# Mutating an antibody Fv against Nitrosomonas dihydroneopterin aldolase

The target is dihydroneopterin aldolase from Nitrosomonas, a member of an enzyme family involved in folate synthesis. The site is a surface of helices and adjoining loops that mixes charged, polar and hydrophobic side chains.

Target sequence: MDIIFLEAFRIKTLIGIYPWEKKIPQTIELNLEIGLPSKHDYLTDQIEDTLDYAQIVERIRAMLAEQHFSLLETLTENIAQMILTEFQSPWVKVNAAKLDVLDGVRKLGITIERGKRGQPHFS

Starting Fv, heavy and light variable domains: VH: EVQLVESGGGLVQPGGSLRLSCAASGFTSTVLQIHWVRQAPGKGLEWVASIHILSGTTSYADSVKGRFTISADTSKNTAYLQMNSLRAEDTAVYYCARLEVDYEPSVPRLREYWGQGTLVTVSS VL: DIQMTQSPSSLSASVGDRVTITCRASQSIIPLVAWYQQKPGKAPKLLIYSARRLQSGVPSRFSGSRSGTDFTLTISSLQPEDFATYYCQQKFRSPYTFGQGTKVEIK

The two are predicted to dock like this:
Amino acid sequence: MDIIFLEAFRIKTLIGIYPWEKKIPQTIELNLEIGLPSKHDYLTDQIEDTLDYAQIVERIRAMLAEQHFSLLETLTENIAQMILTEFQSPWVKVNAAKLDVLDGVRKLGITIERGKRGQPHFS
Amino acid sequence: EVQLVESGGGLVQPGGSLRLSCAASGFTSTVLQIHWVRQAPGKGLEWVASIHILSGTTSYADSVKGRFTISADTSKNTAYLQMNSLRAEDTAVYYCARLEVDYEPSVPRLREYWGQGTLVTVSS
Amino acid sequence: DIQMTQSPSSLSASVGDRVTITCRASQSIIPLVAWYQQKPGKAPKLLIYSARRLQSGVPSRFSGSRSGTDFTLTISSLQPEDFATYYCQQKFRSPYTFGQGTKVEIK
């Protein structure tokens, strides 16, 4: 399975359970791995026949501008579901982290994996 | 067999209230969203309200904000539209639409189901 | 709010004709546009989602496309069961507005 990746995608959003977190946007960092459909689904060099990375970025920006989450778990689940369903991806891995929120901890986040990825055989 | 059945419509005076229900049965796929869409007699489709099941996020058309509330009870497979302060212009057939995803295929398959509608008449 | 301006409001065509219906978004959007068919006294039926993706069970004579802010539903060879009213809907941003509809009548 071919994979598109988006690394270090930083975006400001309201995230968290504390009162100040609901008023002051925080920068989160997203790292995405997005499975492409089979080769038969994009046999032409046309944007309509394959995943459009700019549209995924724009969609995430629009989602986080419209919806605010208390938990990173819920935020990542919604991003994963959107990618699988709206962009017709068979598989996605979403990492989302808050930056510098704890003394001595540079990133605090979650990684989720959703959908079906082709599994190699391992012995 | 899958079914979506709306209920709770009827005749009500202006300023009154109704609660619409959308009961789902026979569904085996994951529900993503539920929408209410209305159609006034002889008119086109108008989106009314939506709920995203996973996040609980709700959204409303400006014409109904503050008067209508969408909710879902996943344990009963039922969505609701609470309609308060009804006006003559709310007279319409109200449809429930249910968006599902089937994750069994490698590329998820979306399906959208509609009920047959329930009539709400707001008249004095 | 994003307005969806649908054209034409009605059209008459013969069986076998190619029919094209257009929706124009009032601003640039991601192509999360749905097309619906509605027959008298019936609920709408989804034909196309995400501008060009065919819903399961929908005949291949239906297709969707996008050019800029213009979204198009095409019926390549009109069949007797295709005369109905057609609606577009944008699903990118709330409120999720519909076009005003296009009535397709058989001559």
């Amino acid at each position: 399975m071919d994979i598109i990746f988006l690394e270090a995608f930083r975006i400001k959003t309201l995230i968290g359970i504390y009162p100040w977190e609901k008023k002051i946007p925080q920068t989160i960092e997203l790292n995405l791995e997005i499975g492409l459909p089979s080769k038969h689904d994009y046999l032409t060099d046309q944007i309509e026949d394959t995943l459009d990375y700019a549209q995924i970025v724009e969609r995430i920006r629009a989602m986080l501008a419209e919806q605010h989450f208390s938990l990173l778990e819920t935020l990542t689940e919604n991003i994963a579901q959107m990618i699988l369903t709206e962009f017709q991806s068979p598989w996605v891995k979403v990492n989302a982290a808050k930056l510098d929120v704890l003394d001595g901890v540079r990133k605090l986040g979650i990684t989720i994996e959703r959908g079906k990825r082709g599994q190699p055989h391992f012995s | 067999e899958v079914q979506l059945v709306e209920s709770g419509g009827g005749l009500v005076q202006p300023g009154g209230s109704l609660r619409l229900s959308c009961a789902a049965s026979g569904f085996t796929s994951t529900v993503l969203q539920i929408h209410w869409v209305r159609q006034a007699p002889g008119k086109g489709l108008e989106w009314v309200a939506s709920i995203h099941i996973l996040s609980g996020t709700t959204s409303y058309a400006d014409s109904v904000k503050g008067r209508f509330t969408i909710s879902a009870d996943t344990s009963k497979n039922t969505a609701y539209l609470q309609m308060n302060s009804l006006r003559a212009e709310d007279t319409a057939v109200y449809y429930c639409a249910r968006l599902e995803v089937d994750y069994e295929p490698s590329v998820p398959r979306l399906r959208e189901y509609w009920g047959q509608g329930t009539l709400v008449t707001v008249s004095s | 709010d994003i307005q969806m301006t649908q054209s034409p409001s009605s059209l008459s065509a013969s069986v076998g004709d190619r029919v094209t219906i257009t929706c124009r978004a009032s601003q640039s959007i991601i192509p999360l546009v749905a097309w619906y068919q509605q027959k008298p006294g019936k609920a709408p039926k989804l034909l196309i989602y995400s501008a060009r993706r065919l819903q399961s069970g929908v005949p291949s004579r239906f297709s969707g496309s996008r050019s800029g802010t213009d979204f198009t539903l095409t019926i390549s060879s009109l069949q007797p069961e295709d005369f109905a009213t057609y609606y577009c809907q944008q699903k990118f941003r709330s409120p999720y507005t519909f076009g005003q509809g296009t009535k397709v009548e058989i001559k």

All structures and binding effects here are inferred by computation; none is measured. Numbering runs sequentially along each chain rather than following an antibody scheme. Binder residues are labelled heavy or light, and all others belong to the target. Each mutant is compared with the template, the best design so far, which is initially the starting Fv.

## 1. Heavy 54 and light 92

Lysine in place of heavy Leu54, with tryptophan in place of light Phe92, ranks far worse. In the template, the CDR-H2 leucine lies against target Glu77 and Asn78, and the CDR-L3 phenylalanine against Arg59 and Ala62. The mutant cannot be placed reliably on the target, so either the added charge or the larger ring could be responsible. Neither is kept.

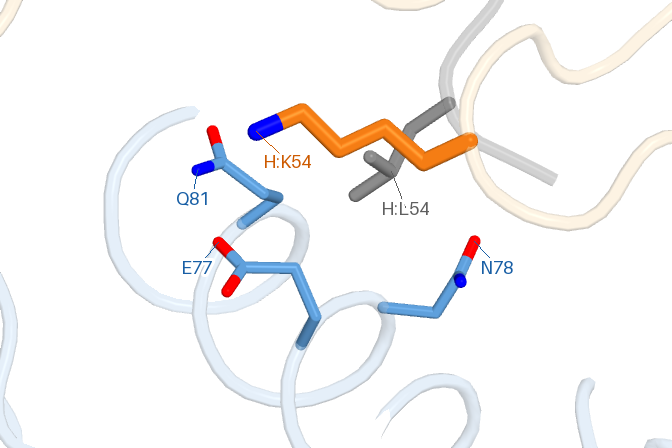
Lysine in place of heavy Leu54 near target Glu77, Asn78 and Gln81, with the old side chain gray, the new one orange and target residues blue. Dashes in these pictures mark polar contacts in a single prediction; a bond that most other predictions lack is treated as absent in the text.

## 2. Heavy 104 and light 52

With tyrosine in place of heavy Glu104 and lysine in place of light Arg52, predicted affinity is much lower. The CDR-H3 glutamate hydrogen-bonds through its backbone to target Lys116, while the CDR-L2 arginine forms a salt bridge with Asp49. Lysine preserves the charge but not arginine's reach or forked tip. With no dependable binding mode, the two effects cannot be separated, and the template stays.

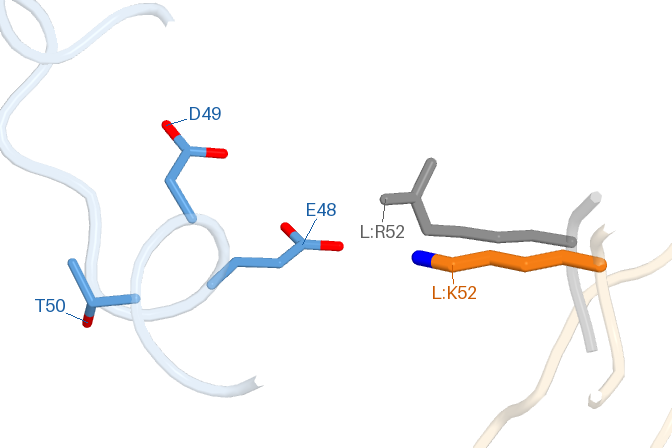
Lysine in place of light Arg52, beside target Glu48, Asp49 and Thr50.

## 3. Heavy 52 and heavy 57

Phenylalanine in place of heavy His52, together with serine in place of heavy Thr57, is computed to be favorable. The histidine has no lasting contact, whereas the new ring rests on target Glu66 and Gln67. Serine retains threonine's contact with Gln67 and adds a hydrogen bond to the His68 backbone.

Elsewhere, heavy Val107 reaches Pro90 and light Ser94 bonds to Glu66. CDR-H2 appears to fit this patch more closely, though neither mutation can be credited alone. The pair becomes part of the template.

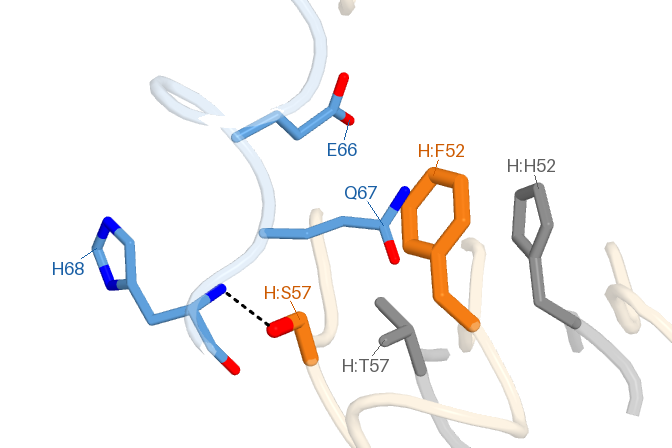
Phenylalanine in place of heavy His52 and serine in place of heavy Thr57, with target Glu66, Gln67 and His68.

## 4. Heavy 59 and light 92

A mutant with asparagine in place of heavy Ser59 and glutamine in place of light Phe92 is expected to be a much weaker binder. In the template, the serine hydrogen-bonds to target Glu66 and the ring covers Glu58 and Ala62. A longer amide might misalign the bond, and glutamine offers less nonpolar surface, but the mutant's position is too uncertain to tell. Both are dropped.

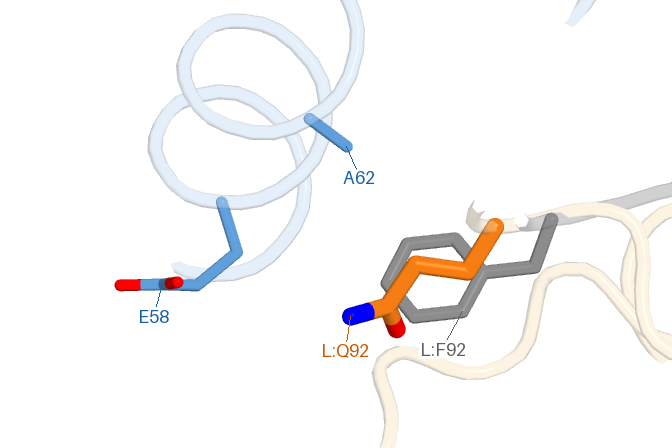
Glutamine in place of light Phe92, near target Glu58 and Ala62.

## 5. Light 30

Glycine in place of light Ile30 ranks better. The CDR-L1 isoleucine presses against target Gln55, Glu58 and Arg59; glycine gives up that packing and makes a backbone hydrogen bond to Gln55. Light Ser28 also bonds to Gln55, light Pro31 meets Phe87 and heavy Ser59 settles against Glu66, although light Phe92 leaves Ala62.

Removing a branched, oily side chain plausibly lets the loop sit closer to this polar helix face. The glycine is carried forward.

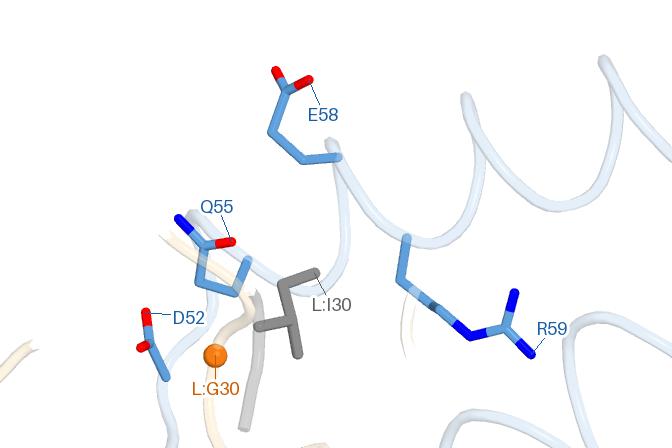
Glycine in place of light Ile30, facing target Asp52, Gln55, Glu58 and Arg59.

## 6. Heavy 108 and light 96

Asparagine in place of heavy Pro108, combined with serine in place of light Tyr96, is computed to be strongly unfavorable. The proline touches target Leu84 and probably stiffens CDR-H3, while the tyrosine both lies against Glu66 and hydrogen-bonds to it. Asparagine is more polar and flexible, and serine is much shorter. No credible complex emerges to show which matters more, so the template is unchanged.

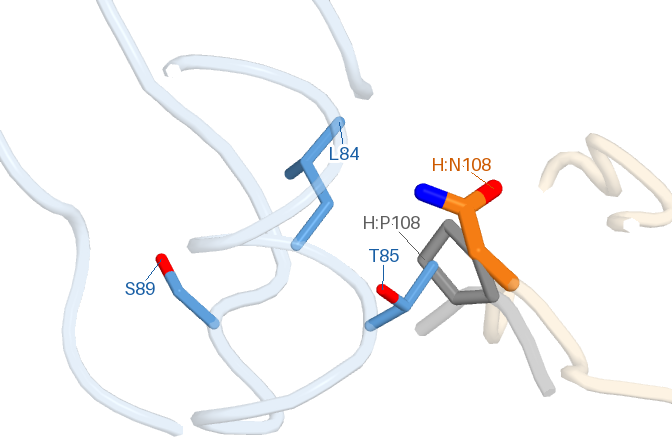
Asparagine in place of heavy Pro108, near target Leu84, Thr85 and Ser89.

## 7. Heavy 54 and heavy 107

Predicted affinity is higher with phenylalanine in place of heavy Leu54 and isoleucine in place of heavy Val107. Leucine's packing with target Glu77 and Asn78 gives way to a ring that only grazes Thr74 and Asn78. Isoleucine meets Gln88 and Pro90 just as valine does, with one more carbon.

Heavy Leu32 gains contact with Gln81, light Leu32 meets Phe87, and light Ser50 bonds to the Thr85 backbone. Hydrogen bonds disappear from heavy Tyr103 to Gln81, light Gly30 to Gln55 and light Ser94 to Glu66. The benefit may come from a small overall reseating, which cannot be assigned to either mutation. Both enter the template.

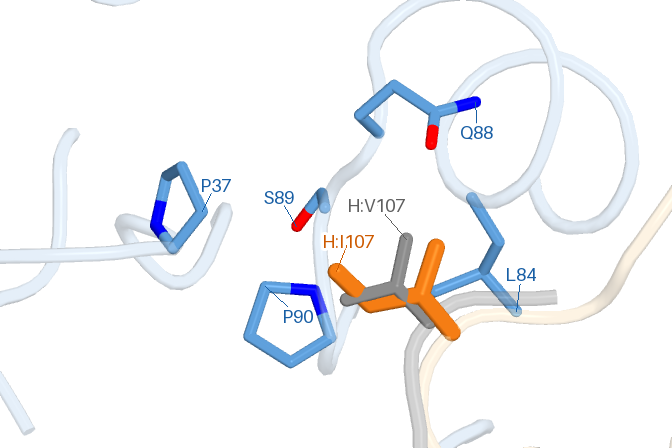
Isoleucine in place of heavy Val107, among target Pro37, Leu84, Gln88, Ser89 and Pro90.

## 8. Heavy 109 and light 53

Glutamine in place of heavy Arg109, with asparagine in place of light Arg53, ranks about the same. Light Asn53 still touches target Gln88 but lacks the arginine's hydrogen bond. Heavy Gln109 supplies one to the same residue, where heavy Arg109 has no persistent contact, so the changes may offset each other. Light-chain bonds to Gln55 and Glu66 return as contacts with Phe87 and Thr85 are lost. The template remains.

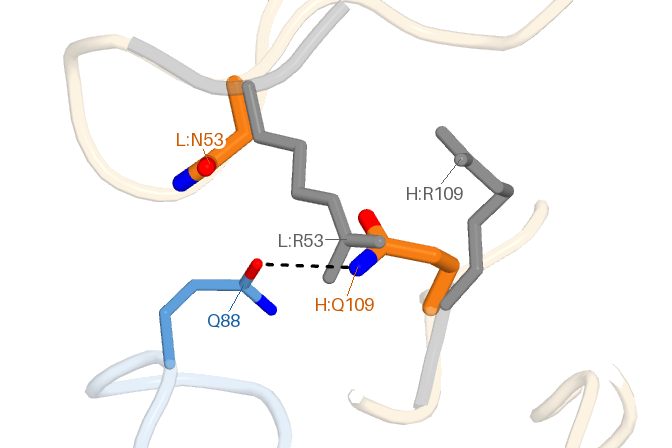
Asparagine in place of light Arg53 and glutamine in place of heavy Arg109, around target Gln88.

## 9. Light 31

Isoleucine in place of light Pro31 makes for a much weaker predicted binder. Proline sits against target Phe87, while isoleucine only brushes Glu86. Light Ser50 loses its bond to the Thr85 backbone and light Arg66, in the framework, its salt bridge with Asp52, though heavy Tyr103 regains Gln81. Proline's compact ring probably holds CDR-L1 in a shape that suits neighboring contacts, and it stays.

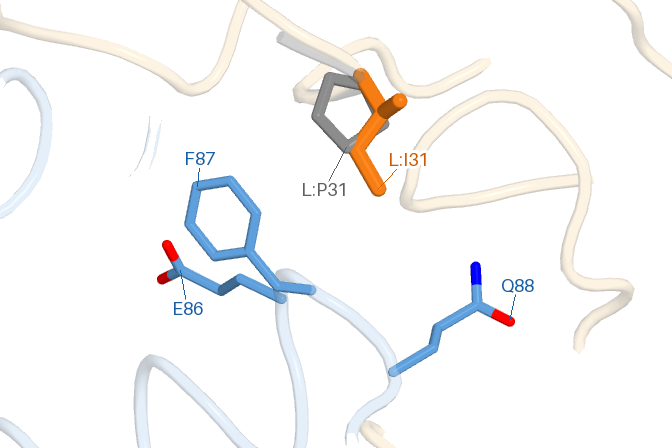
Isoleucine in place of light Pro31, near target Glu86, Phe87 and Gln88.

## 10. Light 30

Isoleucine in place of light Gly30, restoring the starting residue, ranks worse. Glycine only skims target Asp52 and Gln55, and isoleucine again packs against Gln55, Glu58 and Arg59. Some contacts return, including light Phe92 with Ala62, but light Ser28 loses its bond to Gln55 and heavy Leu32 and Ser59 lose packing. More contact at one position need not help when its bulk seems to displace others. Glycine is retained.

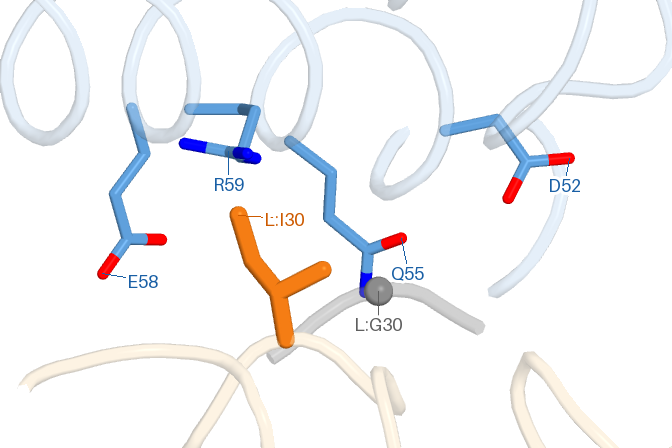
Isoleucine in place of light Gly30, with target Asp52, Gln55, Glu58 and Arg59.

## 11. Light 30 and light 53

Pairing isoleucine in place of light Gly30 with asparagine in place of light Arg53 is computed to be very unfavorable. Isoleucine again occupies the helix face, and asparagine touches target Gln88 without bonding to it. Light Ser28 releases Gln55 and heavy Ser59 releases Glu66, despite new contacts with Thr74, Thr85 and Glu48.

The drop exceeds that for isoleucine alone, suggesting that the Gln88 hydrogen bond matters when nothing replaces it. Neither mutation is adopted.

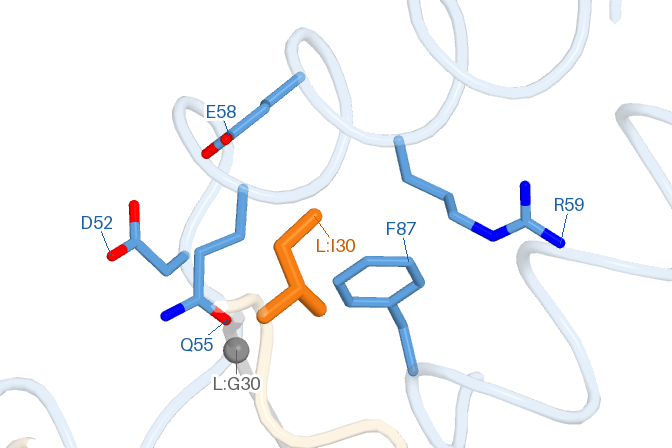
Isoleucine in place of light Gly30, shown with target Asp52, Gln55, Glu58, Arg59 and Phe87.

## 12. Heavy 55

Histidine in place of heavy Ser55 sharply lowers predicted affinity. It preserves serine's hydrogen bond to target Gln67 and contact with Phe69, and adds packing against Gln67 and Thr74. Farther away, heavy Tyr103 takes over Gln81 from heavy Leu32, and light Ser50 loses the Thr85 backbone. The local contacts do not explain the decline; perhaps the larger ring nudges the whole Fv. Serine stays.

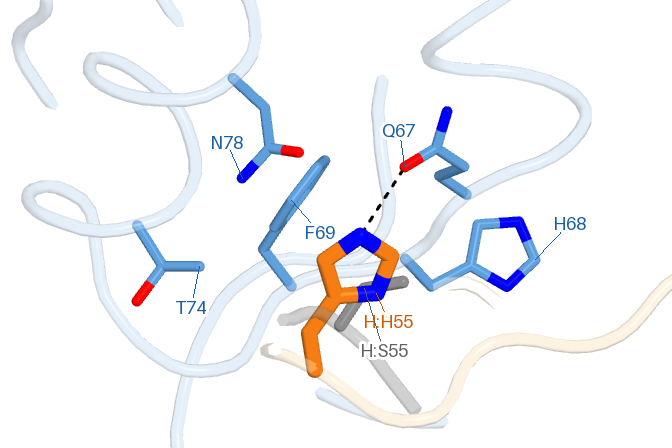
Histidine in place of heavy Ser55, among target Gln67, His68, Phe69, Thr74 and Asn78.

## 13. Heavy 57 and light 96

The mutant with asparagine in place of heavy Ser57 and histidine in place of light Tyr96 ranks much worse. Asparagine reproduces serine's contacts with target Gln67 and the His68 backbone. Histidine, shorter than tyrosine, scarcely reaches Glu66 and makes no hydrogen bond to it. CDR-H3 gains bonds to Gln81 and Lys116, while heavy Leu32 and light Ser50 lose contacts. Losing the grip on Glu66 is the likelier cause, though it is not isolated. The template stands.

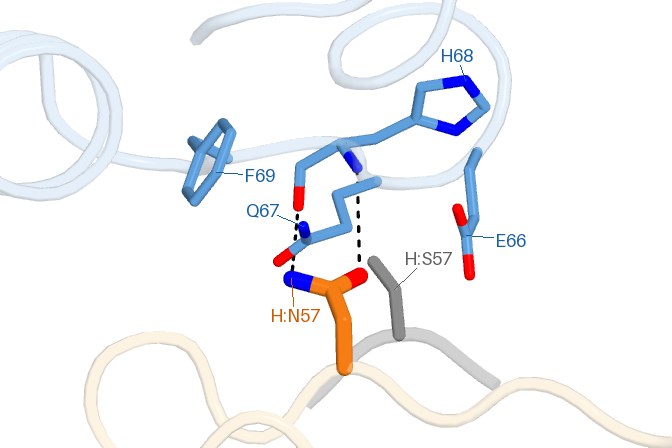
Asparagine in place of heavy Ser57, beside target Glu66, Gln67, His68 and Phe69.

## 14. Light 92

Glutamate in place of light Phe92 is expected to weaken binding greatly. Phenylalanine lies along target Glu58 and Arg59, and its backbone hydrogen-bonds to Arg59. Glutamate could in principle pair with that arginine, but it removes the ring and brings negative charge near Glu58, and no reliable complex is predicted. Together with the paired tryptophan and glutamine mutants, this hints that both size and nonpolar character matter here. Phenylalanine is kept.

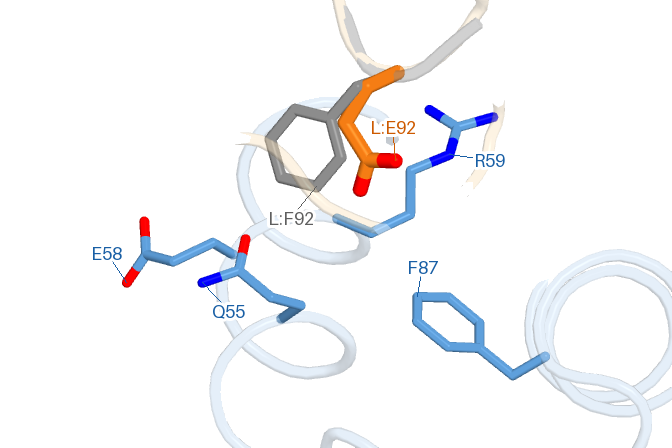
Glutamate in place of light Phe92, laid onto the template's pose near target Gln55, Glu58, Arg59 and Phe87.

## 15. Heavy 31

Threonine in place of heavy Val31 leaves predicted affinity essentially unchanged. Neither of these similarly shaped CDR-H1 residues makes sustained contact with the target. The bond from light Ser50 to the Thr85 backbone disappears, so its loss alone probably cannot explain the large drops in other mutants. The template keeps valine.

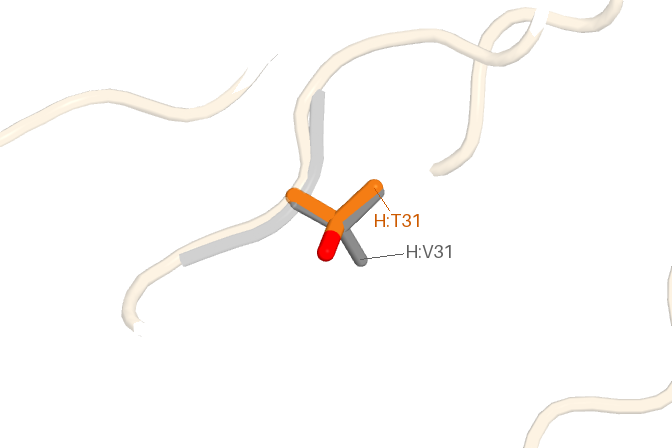
Threonine in place of heavy Val31, with no target residue close enough to be drawn.

## 16. Light 31 and light 53

Isoleucine in place of light Pro31, alongside asparagine in place of light Arg53, ranks far worse. Here isoleucine does reach target Phe87, as proline does, while asparagine again touches Gln88 without a hydrogen bond. Heavy Leu32, heavy Ser59 and light Ser50 lose contacts as others form with Thr74 and Glu66. Isoleucine alone already causes a large predicted drop, so asparagine's share is unclear. Touching Phe87 appears insufficient without proline's shape, and both mutations are discarded.

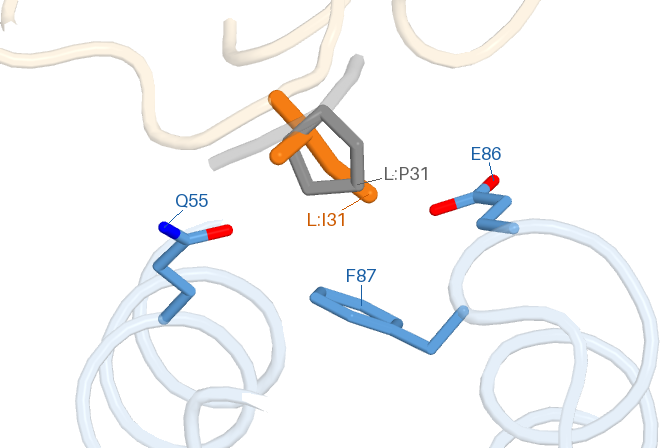
Isoleucine in place of light Pro31, with target Gln55, Glu86 and Phe87.

## The best design

Mutant 7 is the best overall and ranks far better than the starting Fv, with a confidently predicted interface. It carries heavy Phe52, Phe54, Ser57 and Ile107, plus light Gly30.

Final sequence: VH: EVQLVESGGGLVQPGGSLRLSCAASGFTSTVLQIHWVRQAPGKGLEWVASIFIFSGSTSYADSVKGRFTISADTSKNTAYLQMNSLRAEDTAVYYCARLEVDYEPSIPRLREYWGQGTLVTVSS VL: DIQMTQSPSSLSASVGDRVTITCRASQSIGPLVAWYQQKPGKAPKLLIYSARRLQSGVPSRFSGSRSGTDFTLTISSLQPEDFATYYCQQKFRSPYTFGQGTKVEIK

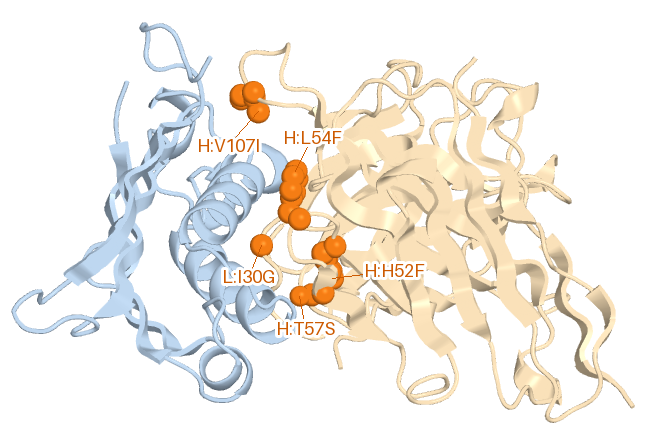
The whole final complex, with the target pale blue, the binder pale orange and side chains that differ from the start as orange spheres.

## What this target wants

Around target Glu66 to Phe69, the predictions favor aromatic packing from heavy Phe52 and small hydrogen-bonding serines at heavy 55, 57 and 59, with light Tyr96 reaching Glu66. Along Gln55 to Arg59, they favor a phenylalanine at light 92 and no side chain at light 30, which seems to let light Ser28 bond to Gln55.

From Gln81 to Pro90, the modelled interface rests on nonpolar residues: heavy Leu32, Ile107, Pro108 and Leu110, and light Pro31 and Leu32. Target Gln88 appears to want a hydrogen-bond partner, supplied by light Arg53, while light Arg66 pairs with Asp52.

The clearest changes to avoid, each computed to be unfavorable on its own, are isoleucine at light 30 or 31, histidine at heavy 55 and glutamate at light 92. Shortening light Tyr96 or replacing heavy Pro108 also looks risky, though that evidence comes only from paired mutations.